# Fitting a nanobody to a DUF2267 protein

The surface in question is a mostly helical patch on a DUF2267 domain-containing protein from Terriglobia, where acidic side chains mix with aromatic and other nonpolar ones. The binder is a 124-residue nanobody with three binding loops, CDR1 to CDR3.

Target sequence: MLLLSMNWNDAAEDLLQGILSRTPRPVREETENSLRRIAEAAAEEEGLQRVGVNMVVAAWVKNTPEAVREDLPRQMEQMGLDPEDFDYLLDG

Starting nanobody: QVQLVESGGSLVQPGGSLRLSCAASGRTSGIMIMGWFRQAPGKEREFVAAIRRSSGSTNYADSAKGRFTLSRDNTKNTVYLQMNSLKPDDTAVYYCAAFLDFGDADDEDAYDYWGQGTQVTVSS

Computed backbone of the complex, before any changes:
């Protein structure tokens, strides 16, 4: 049977793996499951058949405790992202 | 789910100017890039210009550089394509498109949502 789950763009998958490589091993599996679930739900809500980078970033922000979100722009830069592209997520 | 509505297409003389608008509505917060493409009769759709949502950085096809300017108004989720020094070769249906990811802004297959198009005709 063809898998009917969400397709992930290569860039989205690369970003997820980058986030996970910086995630402590004891929580890495749980973090992956959470980020994939949140990102796929966002894509499904939009009626899309794929998960993109913006949905992974949205999941990343949502999964990051509010107390430490101010470090996210620096982390985004380290991963080759432009934090200004995600102001709509960070200012909220 | 995003809806895109283009406007501003018209008949114009060579050397004239037009300003196209594309208004986005619905769930627009995830749009990372807004782009313009065009399709002349009997030709494949081609990239014209794209603009990054937050930074306002633009990318132009060679045929548009120096003549077209793409800008945005985030308060209305609207992008504008100012087209100057129009030529008969610019005659086409112009399409607005929204890209909810990163990648090559000139790759039409990457764009998730498309408008219905607005006709631009440049003729003496």
């Amino acid at each position: 049977m063809l898998l009917l789950s969400m397709n992930w763009n290569d860039a989205a998958e690369d970003l997820l793996q980058g986030i996970l490589s910086r995630t402590p091993r004891p929580v890495r599996e749980e973090t992956e499951n959470s980020l994939r679930r949140i990102a796929e739900a966002a894509a499904e809500e939009e009626g899309l058949q794929r998960v993109g980078v913006n949905m992974v970033v949205a999941a990343w922000v949502k999964n990051t405790p509010e107390a430490v979100r101010e470090d996210l722009p620096r982390q985004m830069e380290q991963m080759g992202l432009d934090p200004e592209d995600f102001d709509y997520l960070l200012d909220g | 789910q995003v809806q895109l509505v283009e406007s501003g297409g018209s008949l114009v003389q060579p050397g004239g100017s037009l300003r196209l608008s594309c208004a986005a509505s619905g769930r627009t917060s995830g749009i990372m890039i807004m782009g313009w493409f065009r399709q002349a009769p009997g030709k494949e759709r081609e990239f014209v210009a794209a603009i990054r949502r937050s930074s306002g950085s633009t990318n132009y096809a060679d045929s548009a550089k120096g003549r077209f300017t793409l800008s945005r108004d985030n308060t209305k989720n609207t992008v504008y394509l100012q087209m100057n020094s129009l030529k008969p070769d610019d005659t086409a249906v112009y399409y607005c498109a929204a890209f909810l990811d990163f990648g090559d802004a000139d790759d039409e297959d990457a764009y998730d949502y498309w408008g219905q198009g607005t006709q631009v005709t440049v003729s003496s």

The structures and outcomes here come from computation, so they are plausible estimates and not measurements. Numbering is sequential along each chain, without an antibody scheme. Each trial makes three replacements in the parent, the best design so far. The first parent is the starting nanobody, which has no reliable predicted pose.

## Trial 1: arginine in place of Ser54, asparagine in place of Asp101, tyrosine in place of Asp112

Predicted affinity is lower. The nanobody gains a positive charge in CDR2 and sheds two negative ones in CDR3. That might seem to suit an acidic target, but no dependable pose emerges.

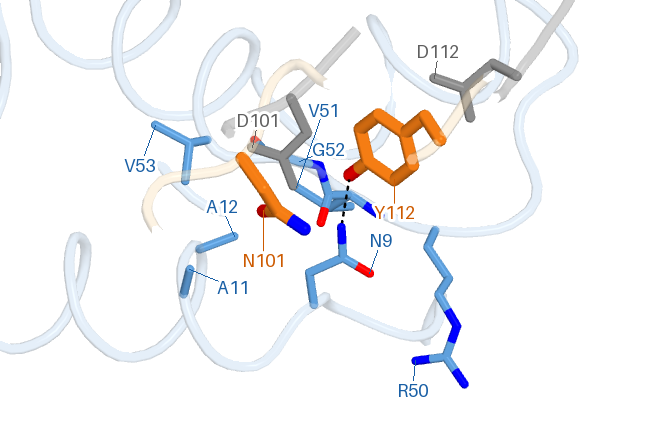
The Asn101 and Tyr112 replacements with target Asn9 and Arg50 to Val53, old side chains gray, new ones orange and target residues blue. Each close-up shows one of several predicted models, with close polar atoms joined by dashes; the text goes by what most predictions agree on, which may be fewer bonds.

## Trial 2: isoleucine in place of Leu100, leucine in place of Phe102, asparagine in place of Tyr113

The calculation disfavors this set. CDR3 loses two aromatic rings and the placement stays uncertain, so contacts cannot explain the drop.

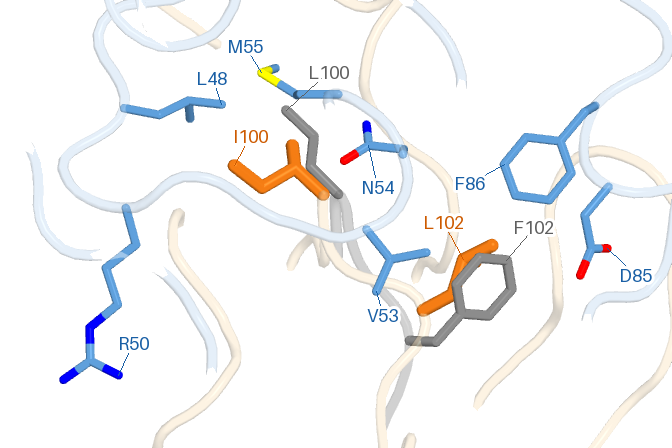
The Ile100 and Leu102 replacements with target Val53, Asn54 and Phe86.

## Trial 3: lysine in place of Arg52, arginine in place of Ser54, tryptophan in place of Phe102

Predicted affinity falls. A more positive CDR2 and a larger ring in CDR3 still leave the nanobody without a settled position.

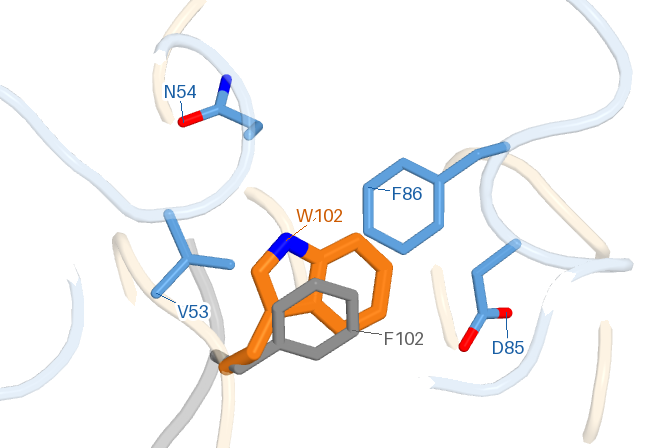
The Trp102 replacement with target Val53, Asn54, Asp85 and Phe86.

## Trial 4: lysine in place of Arg27, leucine in place of Phe102, serine in place of Tyr113

This combination is disfavored by the calculation. CDR1 keeps its charge and two CDR3 side chains shrink, with no trustworthy interface to interpret.

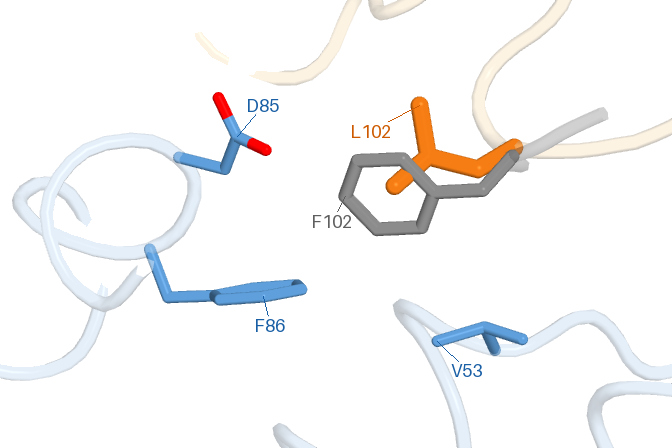
The Leu102 replacement with target Val53, Asp85 and Phe86.

## Trial 5: lysine in place of Met32, isoleucine in place of Phe99, methionine in place of Leu100

Predicted affinity is lower than the parent's. Adding charge to CDR1 while reshaping two nonpolar CDR3 residues leaves the pose unresolved.

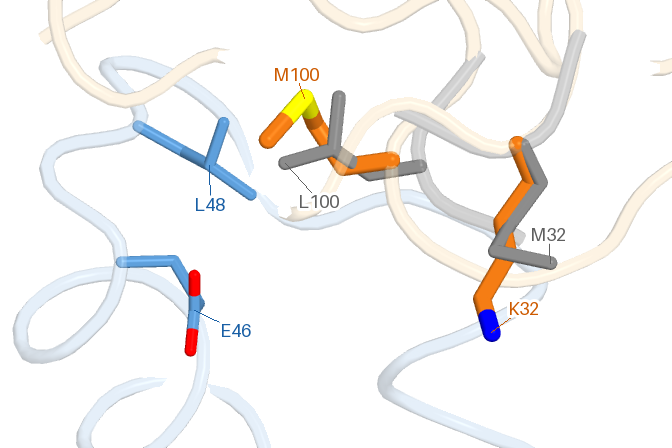
The Lys32 and Met100 replacements with target Glu46 and Leu48, the old binder laid onto the new pose.

## Trial 6: glutamate in place of Ser29, methionine in place of Gly30, valine in place of Phe102

Predicted affinity is much higher, and this design becomes the parent. A credible pose appears. In CDR1, Glu29 rests against target Tyr88, and Met30 lies against target Glu46 and Tyr88. In CDR3, Val102 meets target Val53.

Methionine offers a flexible nonpolar surface that glycine lacks, and compact valine may fit where phenylalanine could not. Because all three arrive together, none can take the credit alone.

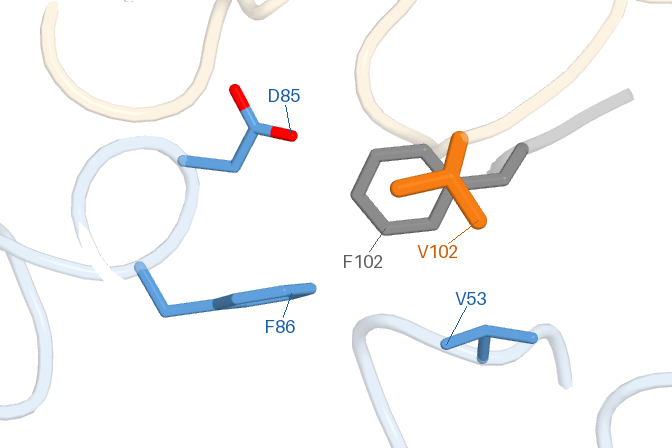
The Val102 replacement with target Val53, Asp85 and Phe86.

## Trial 7: tyrosine in place of Met32, leucine in place of Phe99, methionine in place of Leu100

The calculation favors this set, and all three replacements pass into the new parent. The nanobody's Met32 touched target Asp85 and Phe86, while Tyr32 touches only Asp85. Its Met100 keeps the backbone hydrogen bond to target Asn54, and position 99 makes no consistent contact before or after.

The new contacts appear in the unchanged CDR2: Arg53 forms a salt bridge with target Asp87, and Ser54 settles against target Asp85. The benefit may therefore come from how the loops sit.

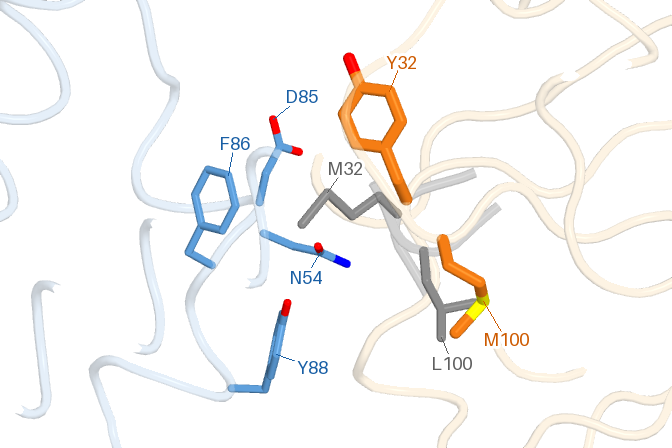
The Tyr32 and Met100 replacements with target Asn54, Asp85, Phe86 and Tyr88.

## Trial 8: leucine in place of Arg53, leucine in place of Asp101, tryptophan in place of Tyr113

Predicted affinity drops sharply, and the pose becomes unreliable. The parent's Arg53 pairs with target Asp87 and hydrogen-bonds to the backbone of target Asp85. Its Asp101 nestles against target Gly52 to Asn54, hydrogen-bonding to the backbone of Val53 and Asn54. Leucine side chains can make none of these bonds, which probably matters more than changing Tyr113, a residue with no lasting contact.

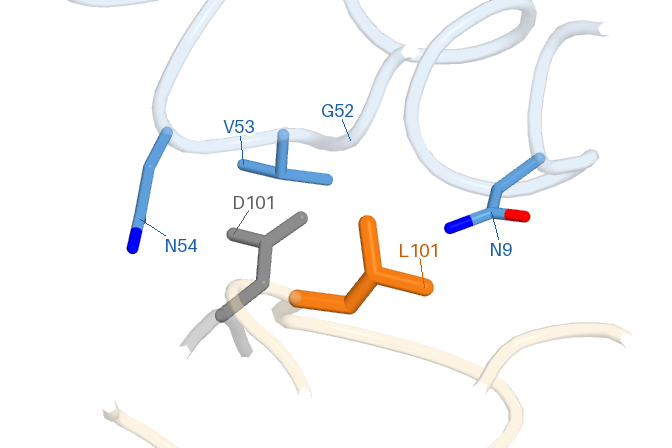
The Leu101 replacement with target Asn9, Gly52, Val53 and Asn54.

## Trial 9: threonine in place of Ser54, alanine in place of Asp101, asparagine in place of Tyr113

The calculation strongly disfavors this variant, which has no dependable pose. The parent's Ser54 fits against target Glu84 and Asp85 and hydrogen-bonds to the latter. Threonine keeps a hydroxyl but adds bulk, while alanine removes the carboxylate that faced the target backbone. Either could be responsible.

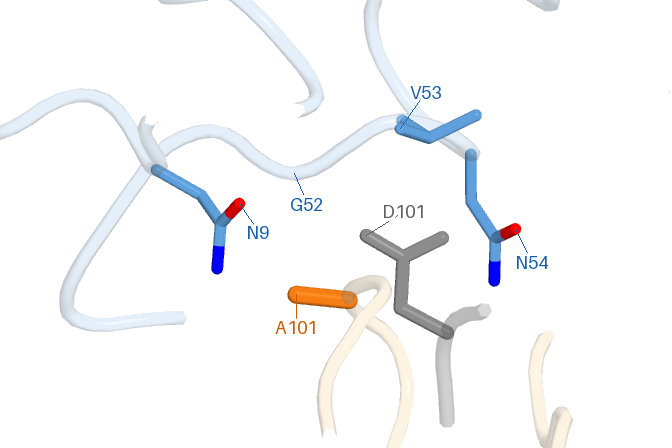
The Ala101 replacement with target Asn9, Gly52, Val53 and Asn54.

## Trial 10: serine in place of Tyr32, leucine in place of Arg52, glutamine in place of Asp101

Predicted affinity is far lower, and the placement is uncertain. The nanobody gives up both the Tyr32 ring against target Asp85 and the Arg52 salt bridge to that same residue. Glutamine can form hydrogen bonds, but may be a poor substitute for the shorter, charged aspartate.

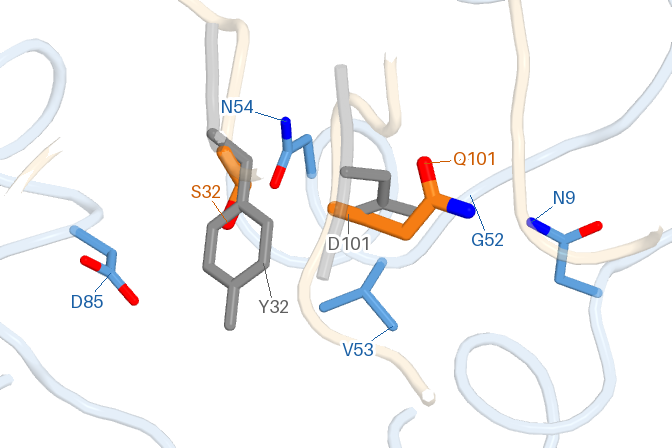
The Ser32 and Gln101 replacements with target Gly52 to Asn54 and Asp85.

## Trial 11: glycine in place of Met30, isoleucine in place of Tyr32, tryptophan in place of Arg53

This set is heavily disfavored by the calculation, although a pose survives. The nanobody's Ile32 still meets target Asp85, but Gly30 loses target Glu46 and only grazes Tyr88. Its Trp53 finds no stable partner, and Ser54 no longer rests on target Asp85. Weaker CDR1 packing and the missing salt bridge plausibly both contribute.

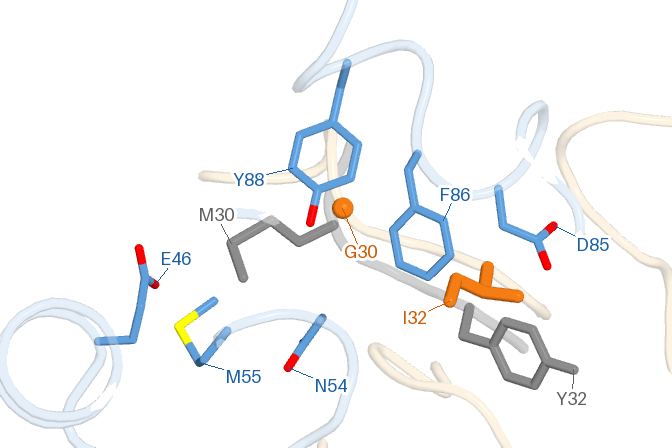
The Gly30 and Ile32 replacements with target Glu46, Asp85, Phe86 and Tyr88.

## Trial 12: serine in place of Glu29, glycine in place of Ser54, tyrosine in place of Asp101

Predicted affinity falls steeply, with no reliable pose. The nanobody loses the long side chain resting on target Tyr88, the hydroxyl beside target Asp85 and the carboxylate at the target backbone. With all three loops altered, the cause cannot be narrowed down.

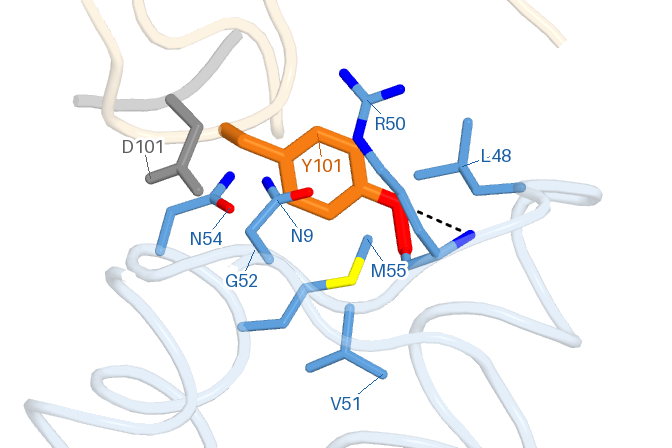
The Tyr101 replacement with target Arg50, Val51, Gly52 and Asn54.

## Trial 13: arginine in place of Tyr32, tyrosine in place of Asp101, glutamate in place of Asp104

The calculation disfavors this variant by a wide margin and cannot place it securely. Arginine might have paired with target Asp85, but any such benefit fails to offset the other changes. The parent's Asp104 has no regular contact, so losing Asp101 or Tyr32 is the likelier cause.

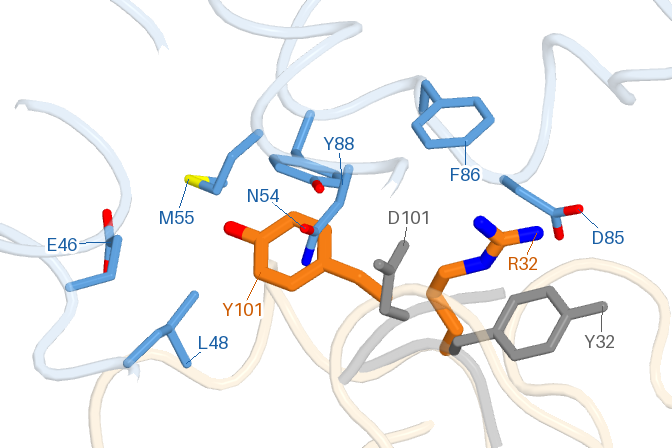
The Arg32 and Tyr101 replacements with target Asn54, Asp85 and Phe86, the variant laid onto the earlier design's pose.

## Trial 14: asparagine in place of Tyr32, histidine in place of Ser54, leucine in place of Tyr113

Predicted affinity is much lower. The pose becomes doubtful even with the nanobody's Asp101 intact. Its Tyr32 and Ser54 both touched target Asp85, which suggests that the fit around this aspartate matters too.

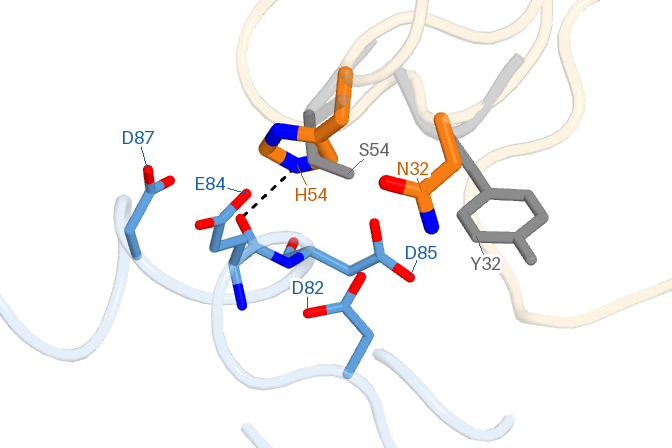
The Asn32 and His54 replacements with target Asp82, Glu84, Asp85 and Asp87.

## Trial 15: arginine in place of Glu29, tyrosine in place of Arg53, asparagine in place of Ser54

This combination is strongly disfavored by the calculation. The nanobody's Arg29 only brushes target Tyr88, and Tyr53 loses the bonds to target Asp85 and Asp87. Its Asn54 still touches target Asp85, but without serine's hydrogen bond. Positive charge seems useful only where it reaches a partner.

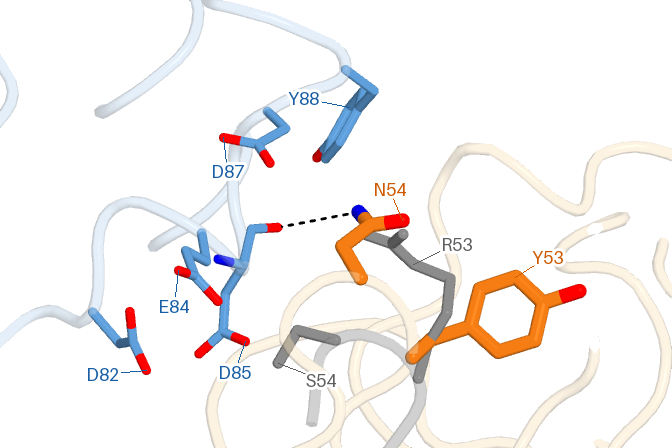
The Tyr53 and Asn54 replacements with target Glu84, Asp85 and Asp87.

## Trial 16: glycine in place of Met30, phenylalanine in place of Tyr32, tyrosine in place of Met100

Predicted affinity is far lower, despite new contacts. The nanobody's Phe32 reaches target Asn54 and Phe86 as well as Asp85. Its Tyr100 keeps the backbone bond to target Asn54 and adds a hydrogen bond to target Glu46, against which both it and Arg27 now rest.

However, Gly30 scarcely reaches target Tyr88, and CDR2 loses its salt bridge to target Asp87 and its Ser54 packing on target Asp85. Those losses apparently outweigh the gains.

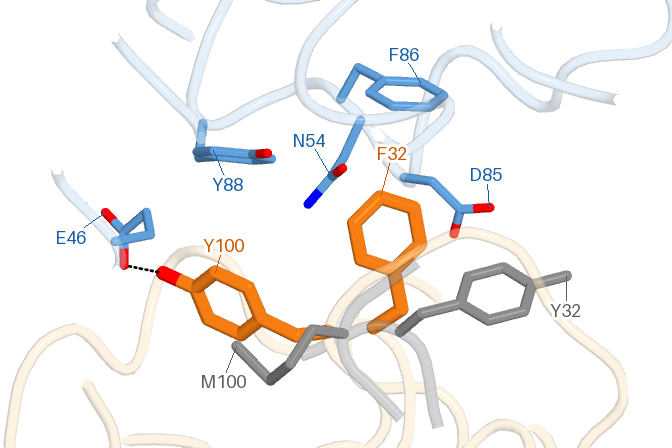
The Phe32 and Tyr100 replacements with target Glu46, Asn54, Asp85, Phe86 and Tyr88.

## The resulting design

The best design is the one from trial 7, carrying Glu29, Met30, Tyr32, Leu99, Met100 and Val102. It has a confidently modelled interface and much higher predicted affinity than the start.

Final nanobody: QVQLVESGGSLVQPGGSLRLSCAASGRTEMIYIMGWFRQAPGKEREFVAAIRRSSGSTNYADSAKGRFTLSRDNTKNTVYLQMNSLKPDDTAVYYCAALMDVGDADDEDAYDYWGQGTQVTVSS

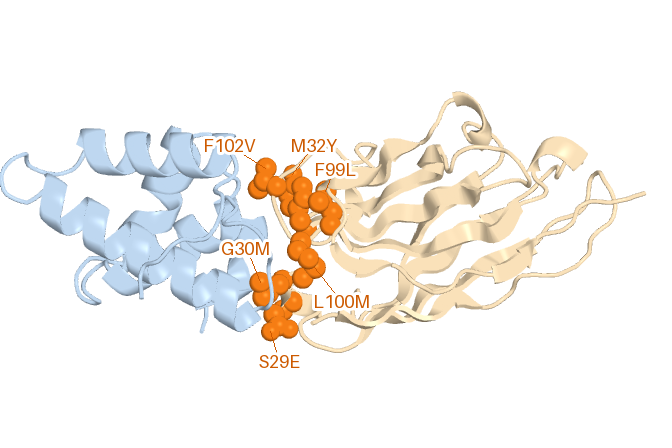
The final complex, target pale blue and nanobody pale orange, with side chains that differ from the start as orange spheres.

## What this target wants

The predictions favor a binder that engages three areas, though no single replacement was tested alone.

At the target's acidic Glu84, Asp85 and Asp87, they favor well-placed charge and hydrogen bonding: binder Arg52 and Arg53 for salt bridges, a small hydroxyl at Ser54, and Tyr32 alongside.

At target Glu46 and Tyr88, they favor long side chains that pack, binder Met30 and Glu29, with Arg27 forming a salt bridge to that target glutamate.

At target Gly52 to Asn54, they favor a short hydrogen-bond acceptor, binder Asp101. It is flanked by the backbone bond from Met100 and by compact, nonpolar Val102, which touches target Val53 and Phe86.

Going by the disfavored combinations, avoid replacing binder Asp101, removing the charge from Arg52 or Arg53, enlarging Ser54 or returning Met30 to glycine. In these predictions, extra contacts or positive charge are no substitute for keeping all three areas engaged.